Q: The target is a DUF2794 domain-containing protein from Hyphomicrobiales, with this sequence: MQVIPGDSDPSANRATTGPTPAPVVSFNRLELSRILNLYGRMVADGEWRDYAIDFLRDRAVFSVFRRSSEIPIYRIEKDPKLMRKQGMYSVISATGMILRRGHELDRVLLVIDRKLAVV

The starting binder is this nanobody: EVQLVESGGGLVQPGGSLTLSCAASGFTFSSYIMAWYRQAPGKKRELVAGIFTDGSTFYADSVKGRFTISRDNAKNSVYLQMNSLRAEDTAVYYCAAFPQSSSSGATPHYWGQGTLVTVSS

Co-folded model of the target and the binder:
């Protein structure tokens, strides 16, 4: 996003050059790198085939698919409104059950590894 | 049709350098996160480096300070400069493209076929 000072426009009295994009919740670079590291491993193992990522007004969602035409088998969510409650990160199952919520993304993501490693 | 074509792999001595290239076509390159993964024999695939649409970067701890990822949106290409190579860097290196923005439903991501890097004396 770019804000252009008024001295760069033809009228020289404009403060901005266009509409400001609506704010959204997104994953930051560290969050995405951790999610993508897990994702690439699971794709290589044949467990996952595709994903979707949504940056919404109230949350960011990384949805994981076994096949691209199915419902997500997991959703990884970041909801900042929960940061001072039970934690802003969660993993949600295909049925909508919250499998883990917490303050640390790495720990929340471990629920996926533990479910796949169950003996 | 989408293609990611890696090149630049080969045999190199420990302490040496190598540059990997990935040429992309068939999608809006500037809208994608580009990444390098690697997979050594018998090991799981791991993220090595990534570069976001704004040019900011991420590296695995094992390669920080030795590897540099870059992109050239005009050439639809991403590069991995690998310096101070070690035997543990031996792997097939894969170029990957991930959409950074949402779309309805599953959004396609893409993988190249890989280029082999062997670090051996």
């Amino acid at each position: 996003m770019q804000v252009i000072p008024g001295d760069s426009d033809p009228s020289a009295n404009r403060a901005t050059t266009g509409p400001t994009p609506a704010p959204v919740v997104s994953f930051n670079r560290l969050e995405l790198s951790r999610i993508l590291n897990l994702y690439g491993r699971m794709v290589a193992d044949g467990e996952w085939r595709d994903y979707a990522i949504d940056f919404l007004r109230d949350r960011a969602v990384f949805s994981v698919f076994r096949r691209s035409s199915e419902i997500p088998i997991y959703r990884i969510e970041k909801d900042p409104k929960l940061m001072r409650k039970q934690g802003m990160y969660s993993v949600i199952s295909a049925t909508g059950m919250i499998l883990r919520r917490g303050h640390e993304l790495d720990r929340v993501l471990l629920v996926i590894d533990r479910k796949l490693a169950v003996v | 049709e989408v293609q990611l074509v890696e090149s630049g792999g080969g045999l190199v001595q420990p302490g040496g350098s190598l540059t990997l290239s990935c040429a992309a076509s068939g999608f809006t390159f500037s809208s994608y996160i580009m990444a390098w993964y690697r997979q050594a024999p018998g090991k799981k695939r791991e993220l090595v480096a990534g570069i976001f649409t704004d040019g900011s970067t991420f590296y695995a701890d094992s390669v920080k300070g030795r590897f540099t990822i870059s992109r050239d949106n005009a050439k639809n290409s991403v590069y991995l400069q690998m310096n101070s190579l070690r035997a543990e860097d031996t792997a097939v290196y894969y170029c990957a493209a991930f959409p950074q923005s949402s779309s309805s439903g599953a959004t396609p991501h893409y993988w190249g076929q890989g280029t082999l890097v062997t670090v051996s004396s």

A: All the structures and outcomes here are computed predictions about the interface, with nothing measured.

Q: The binder's Ser56, in CDR2, rests against the target's Arg29 and hydrogen-bonds to it. What does S56Q do?

A: It brings a predicted loss relative to the starting design, which remains the template. The variant has no reliable placement on the target, but glutamine may be too long for this spot.

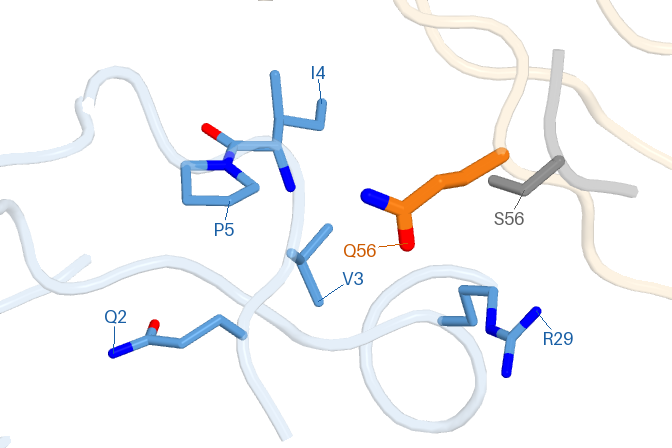
S56Q with target residues including Val3, Pro5 and Arg29; the old side chain is gray, the new one orange and the target's residues blue. Each close-up shows one of several predicted models, with close polar atoms joined by dashes; the description keeps to bonds found in a majority of the models.

Q: In CDR3, His109 lies against the target's Tyr39 and Tyr51 and hydrogen-bonds to Tyr39. How does H109D fare?

A: The predicted loss is large, and the new contacts are uncertain. Aspartate replaces a ring with a short, charged group, probably a poor partner for two tyrosines.

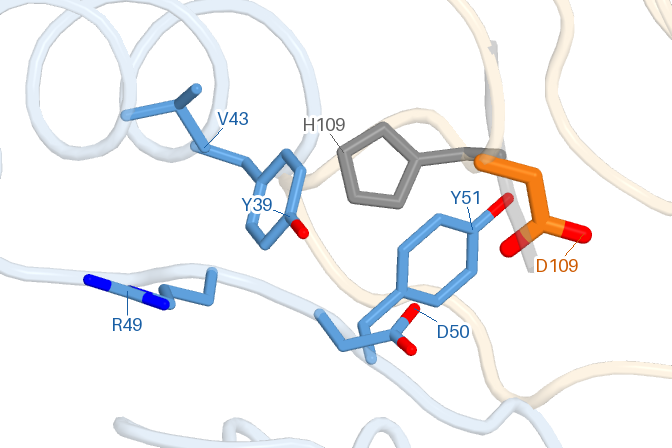
H109D laid onto the template's pose, with target Tyr39, Arg49 and Tyr51.

Q: And H109N, a neutral amide beside those same tyrosines?

A: A loss is predicted, though smaller than with aspartate. No dependable binding arrangement emerges. Asparagine can form hydrogen bonds, so the shape of histidine's ring may matter as well.

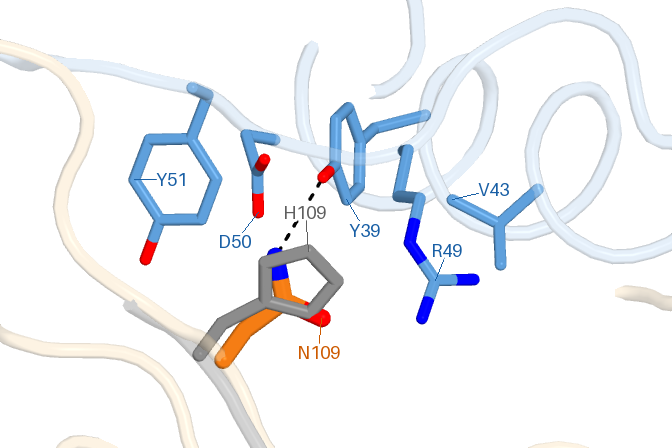
H109N beside target Tyr39, Val43 and Tyr51.

Q: What about S56D, which puts an acid where the binder's serine meets the target's Arg29?

A: That gives a predicted loss. A salt bridge is chemically possible, but the complex is too uncertain to show one. Serine's small size may count for more than a matching charge.

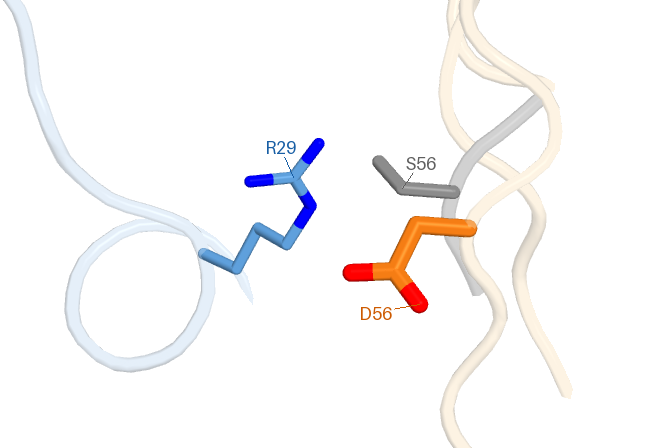
S56D next to target Arg29.

Q: The binder's Phe58, in CDR2, sits against the target's Ser33. What happens with F58K?

A: It suffers a heavy predicted loss, with no trustworthy structure for the complex. A flexible, charged lysine presumably covers this target helix less well than a flat ring.

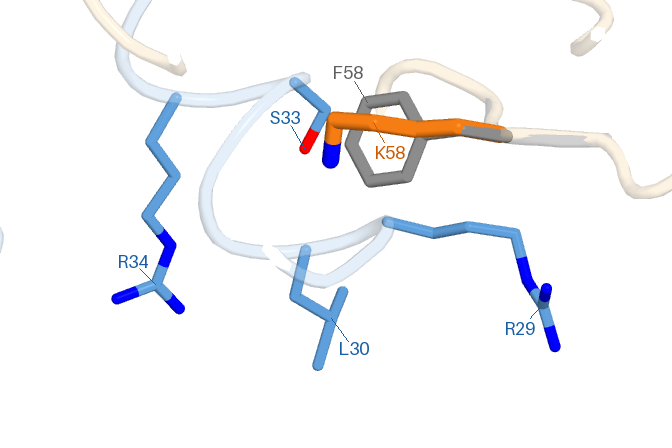
F58K overlaid on the template's pose, with target Arg29, Leu30, Ser33 and Arg34.

Q: Gly105 in CDR3 only grazes the target's Ala52 and Phe65. What comes of G105D?

A: The result is a predicted loss. The variant's position is unclear, and such faint original contacts don't explain it. The loop may need glycine's backbone freedom.

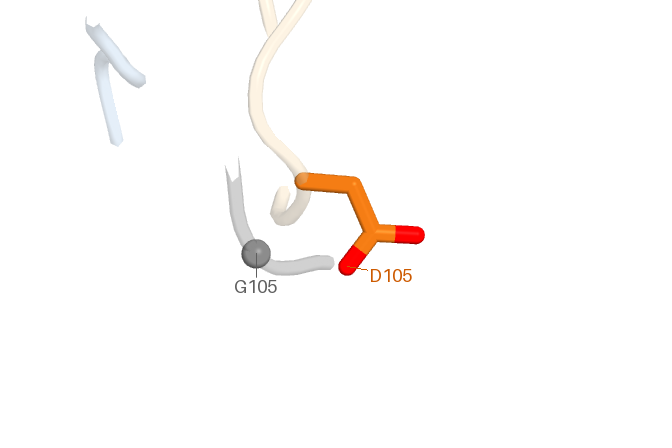
G105D, with no target residue near enough to be drawn.

Q: Phe52 in CDR2 presses against the target's Arg29 and Leu32. How about F52W?

A: Tryptophan causes a large predicted loss. Its contacts cannot be assigned reliably, but the double ring is plausibly too bulky for the space.

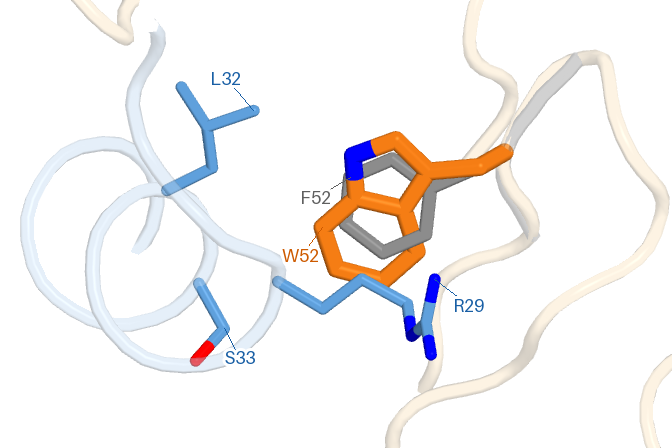
F52W superimposed on the template's pose, with target Arg29, Leu32 and Ser33.

Q: H109Q exchanges the binder's histidine, on target Tyr39 and Tyr51, for glutamine. What is the effect?

A: A steep loss is predicted, and the binding geometry is unresolved. An amide with more reach than asparagine still seems unable to stand in for the ring.

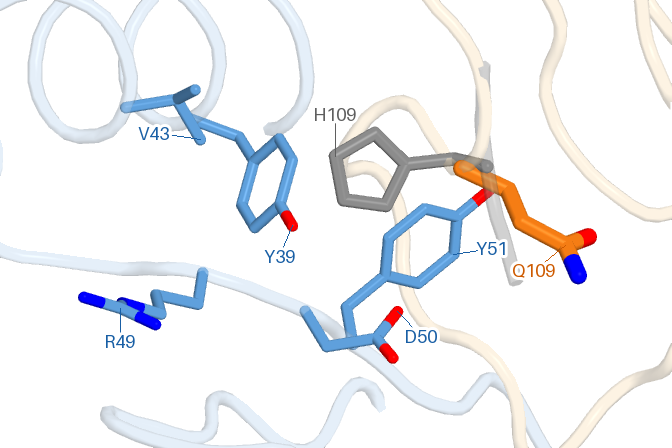
H109Q laid onto the template's pose, with target Tyr39, Asp50 and Tyr51.

Q: What does S56E do at the binder serine that bonds to the target's Arg29?

A: It comes out as a predicted loss, without a dependable complex. Glutamine, aspartate and glutamate all fall short of serine, suggesting that a larger side chain is unwelcome whether neutral or acidic.

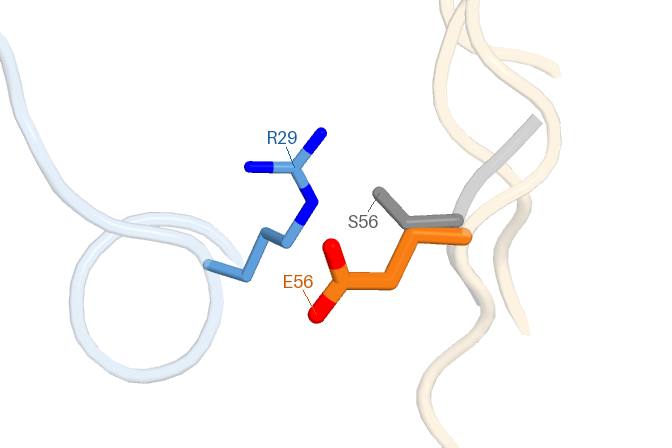
S56E near target Arg29.

Q: Thr107 in CDR3 shares a backbone-to-backbone hydrogen bond with the target's Tyr51. What about T107D?

A: The prediction is a loss, with the new contacts left in doubt. Although the bond uses only backbone atoms, threonine favors an extended strand more than aspartate does, which may help align it.

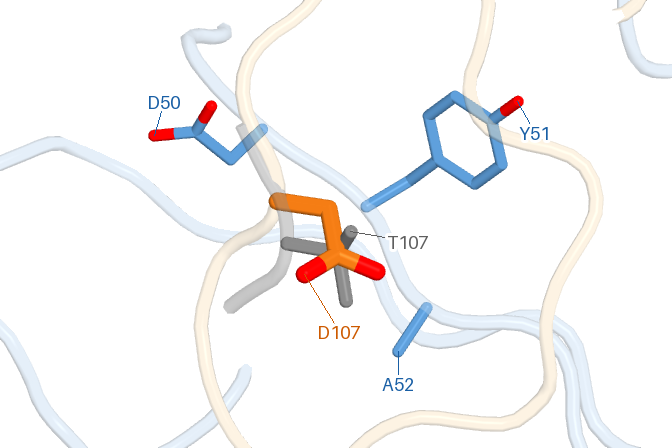
T107D alongside target Asp50, Tyr51 and Ala52.

Q: F52L puts leucine where the binder's phenylalanine meets target Arg29 and Leu32. How does it compare?

A: It delivers a large predicted gain and becomes the template. Leu52 keeps both contacts. Elsewhere, the binder's Ile33 now touches the target's Leu36, and the backbone of its Thr57 hydrogen-bonds to target Arg29, while its Ser56 gives up the bond to that arginine. The smaller side chain may let the binder settle more snugly onto the helix.

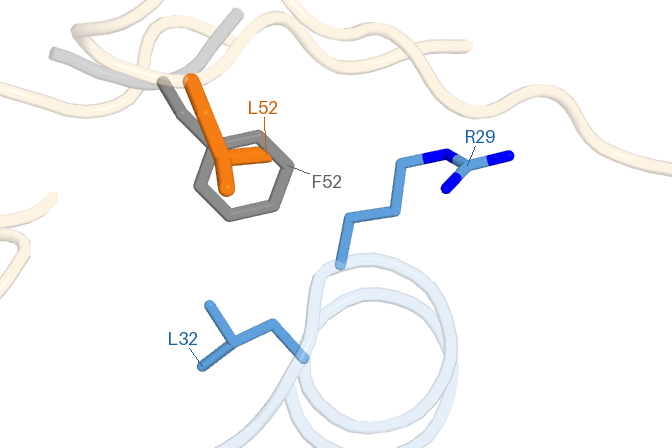
F52L with target Arg29 and Leu32.

Q: With F52L carried forward, Ile33 in CDR1 leans on the target's Leu36. What does I33Y do?

A: There is a major predicted loss, and the variant cannot be placed with confidence. A long aromatic side chain probably crowds a spot that suits a compact, nonpolar one.

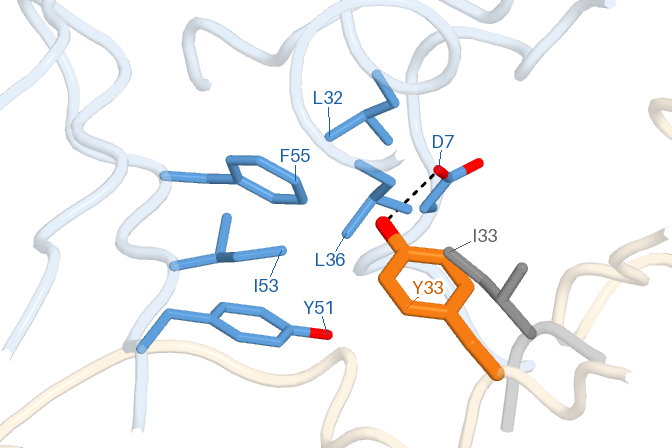
I33Y among target residues including Leu32, Leu36, Tyr51 and Ile53.

Q: Ser102 in CDR3 bonds to the backbone of the target's Ile53 through both its own backbone and its hydroxyl. And S102F?

A: This is a large predicted loss. Phe102 contacts target Ile53 and Phe55, but both hydrogen bonds vanish and the binder shifts. Packing is also lost between binder Ile33 and target Leu36, and between binder Pro99 and target Tyr51. The added nonpolar contact apparently cannot repay that disruption.

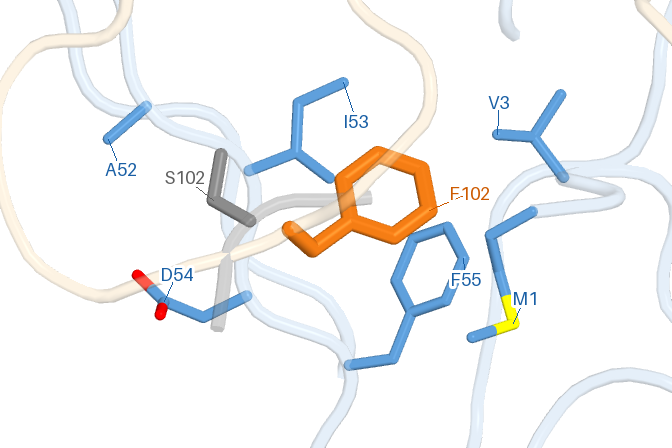
S102F with target residues including Ile53, Asp54 and Phe55.

Q: The binder's Leu52 touches target Arg29 and Leu32. What happens with its isomer, in L52I?

A: The mutation produces a large predicted loss. Ile52 still reaches the target's Arg29 but no longer its Leu32. Isoleucine branches closer to the backbone, so shape seems to matter here alongside size.

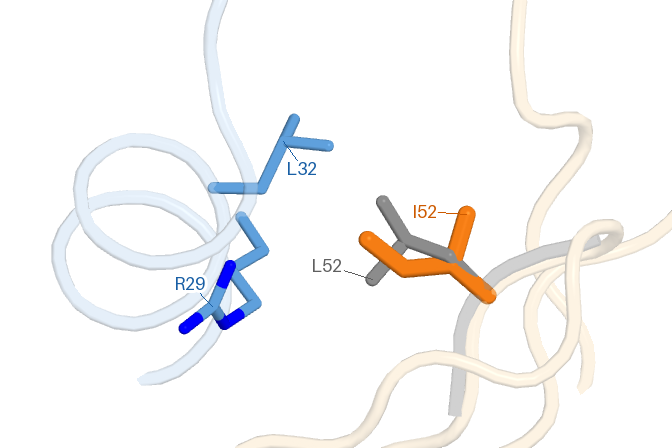
L52I beside target Arg29 and Leu32.

Q: Gln100 in CDR3 just brushes the target's Ile53 and Phe55. How does Q100Y turn out?

A: A gain is predicted, and this variant, which keeps F52L, is the new template. Tyr100 nestles against target Leu32, Ile53 and Phe55, and the binder's Ser102 gains a hydrogen bond to the backbone of that Phe55. An aromatic ring likely covers this hydrophobic patch better than a polar amide.

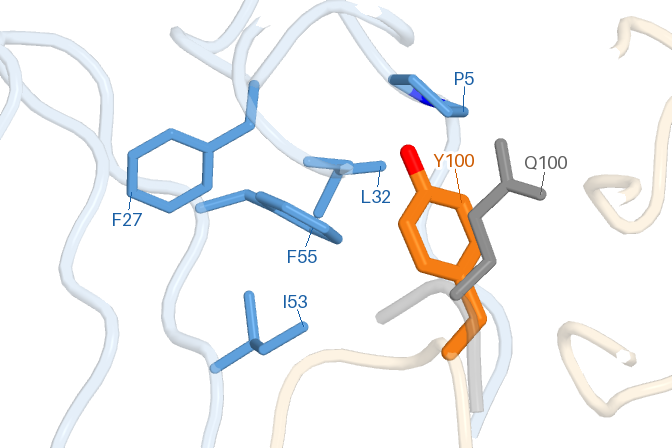
Q100Y with target residues including Phe27, Leu32, Ile53 and Phe55.

Q: In this template, the binder's His109 bonds to the backbone of target Arg49, besides its contacts with Tyr39 and Tyr51. What does H109V do?

A: It leads to a sharp predicted loss. Val109 touches both tyrosines but makes neither of histidine's hydrogen bonds. Further along CDR3, Ser102 loses its bond to target Phe55, Ser103 its backbone pairing with target Ile53, and Ala106 its contact with target Asp50. Taken with the other replacements, this suggests that histidine steadies the loop by combining a flat ring with well-placed polar atoms.

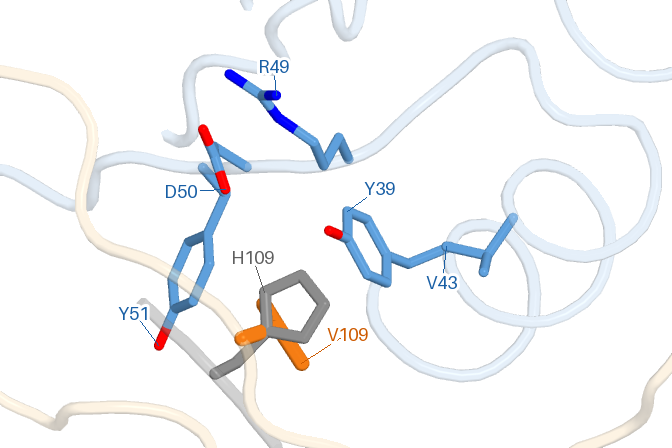
H109V near target Tyr39, Arg49, Asp50 and Tyr51.

Q: And S102M, at the binder serine that now bonds to the backbone of the target's Phe55?

A: The predicted loss is again large. Met102 only skims target Ile53, the bond to Phe55 is gone, and the binder's Ser103 no longer pairs with Ile53. As with phenylalanine, a bulky nonpolar group seems ill suited to a strand edge that offers backbone hydrogen bonds.

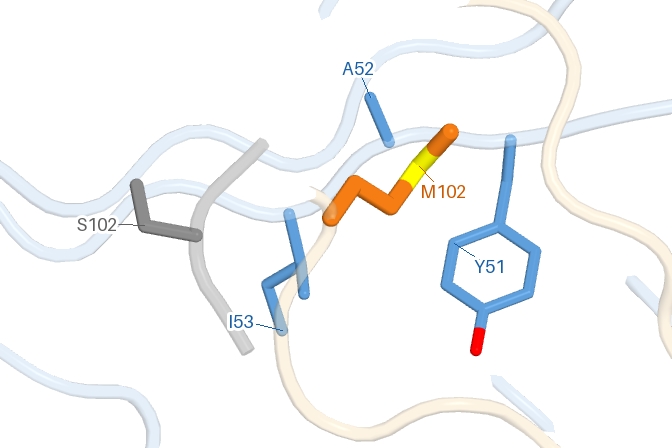
S102M, with the template laid onto the new pose and target Tyr51, Ala52 and Ile53 drawn.

Q: Which design is best overall?

A: The one carrying F52L and Q100Y, which shows a large predicted gain over the start and a confidently modelled interface. Its sequence is: EVQLVESGGGLVQPGGSLTLSCAASGFTFSSYIMAWYRQAPGKKRELVAGILTDGSTFYADSVKGRFTISRDNAKNSVYLQMNSLRAEDTAVYYCAAFPYSSSSGATPHYWGQGTLVTVSS

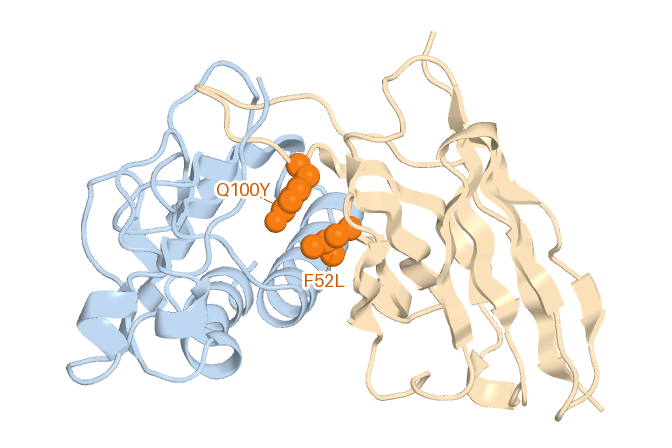
The whole final complex, with the target pale blue, the binder pale orange and the side chains changed by F52L and Q100Y as orange spheres.

Q: So what does this target want from a binder?

A: The predictions favor closely fitted nonpolar side chains on the target's helical face: leucine at binder position 52 against Arg29 and Leu32, isoleucine at 33 against Leu36, and phenylalanine at 58 against Arg29 and Ser33. The binder's Phe98 and its framework residues Tyr37, Arg45, Leu47 and Trp111 extend this surface, and its Lys44 forms a salt bridge with target Asp45, though no variant tests these.

Along the target's strand, they favor tyrosine at binder position 100, covering Ile53 and Phe55 as well as nearby Leu32, with backbone hydrogen bonds from the binder's Pro99, Ser103 and Thr107. A small hydroxyl side chain suits binder position 102, and histidine suits 109, where it engages target Tyr39, Arg49 and Tyr51.

In the binder, the predictions argue against extra bulk at 33, 52 or 102, isoleucine at 52, lysine at 58, and aspartate at 105 or 107. They also favor keeping Ser56 over larger amide or acidic side chains, and His109 over every replacement tried.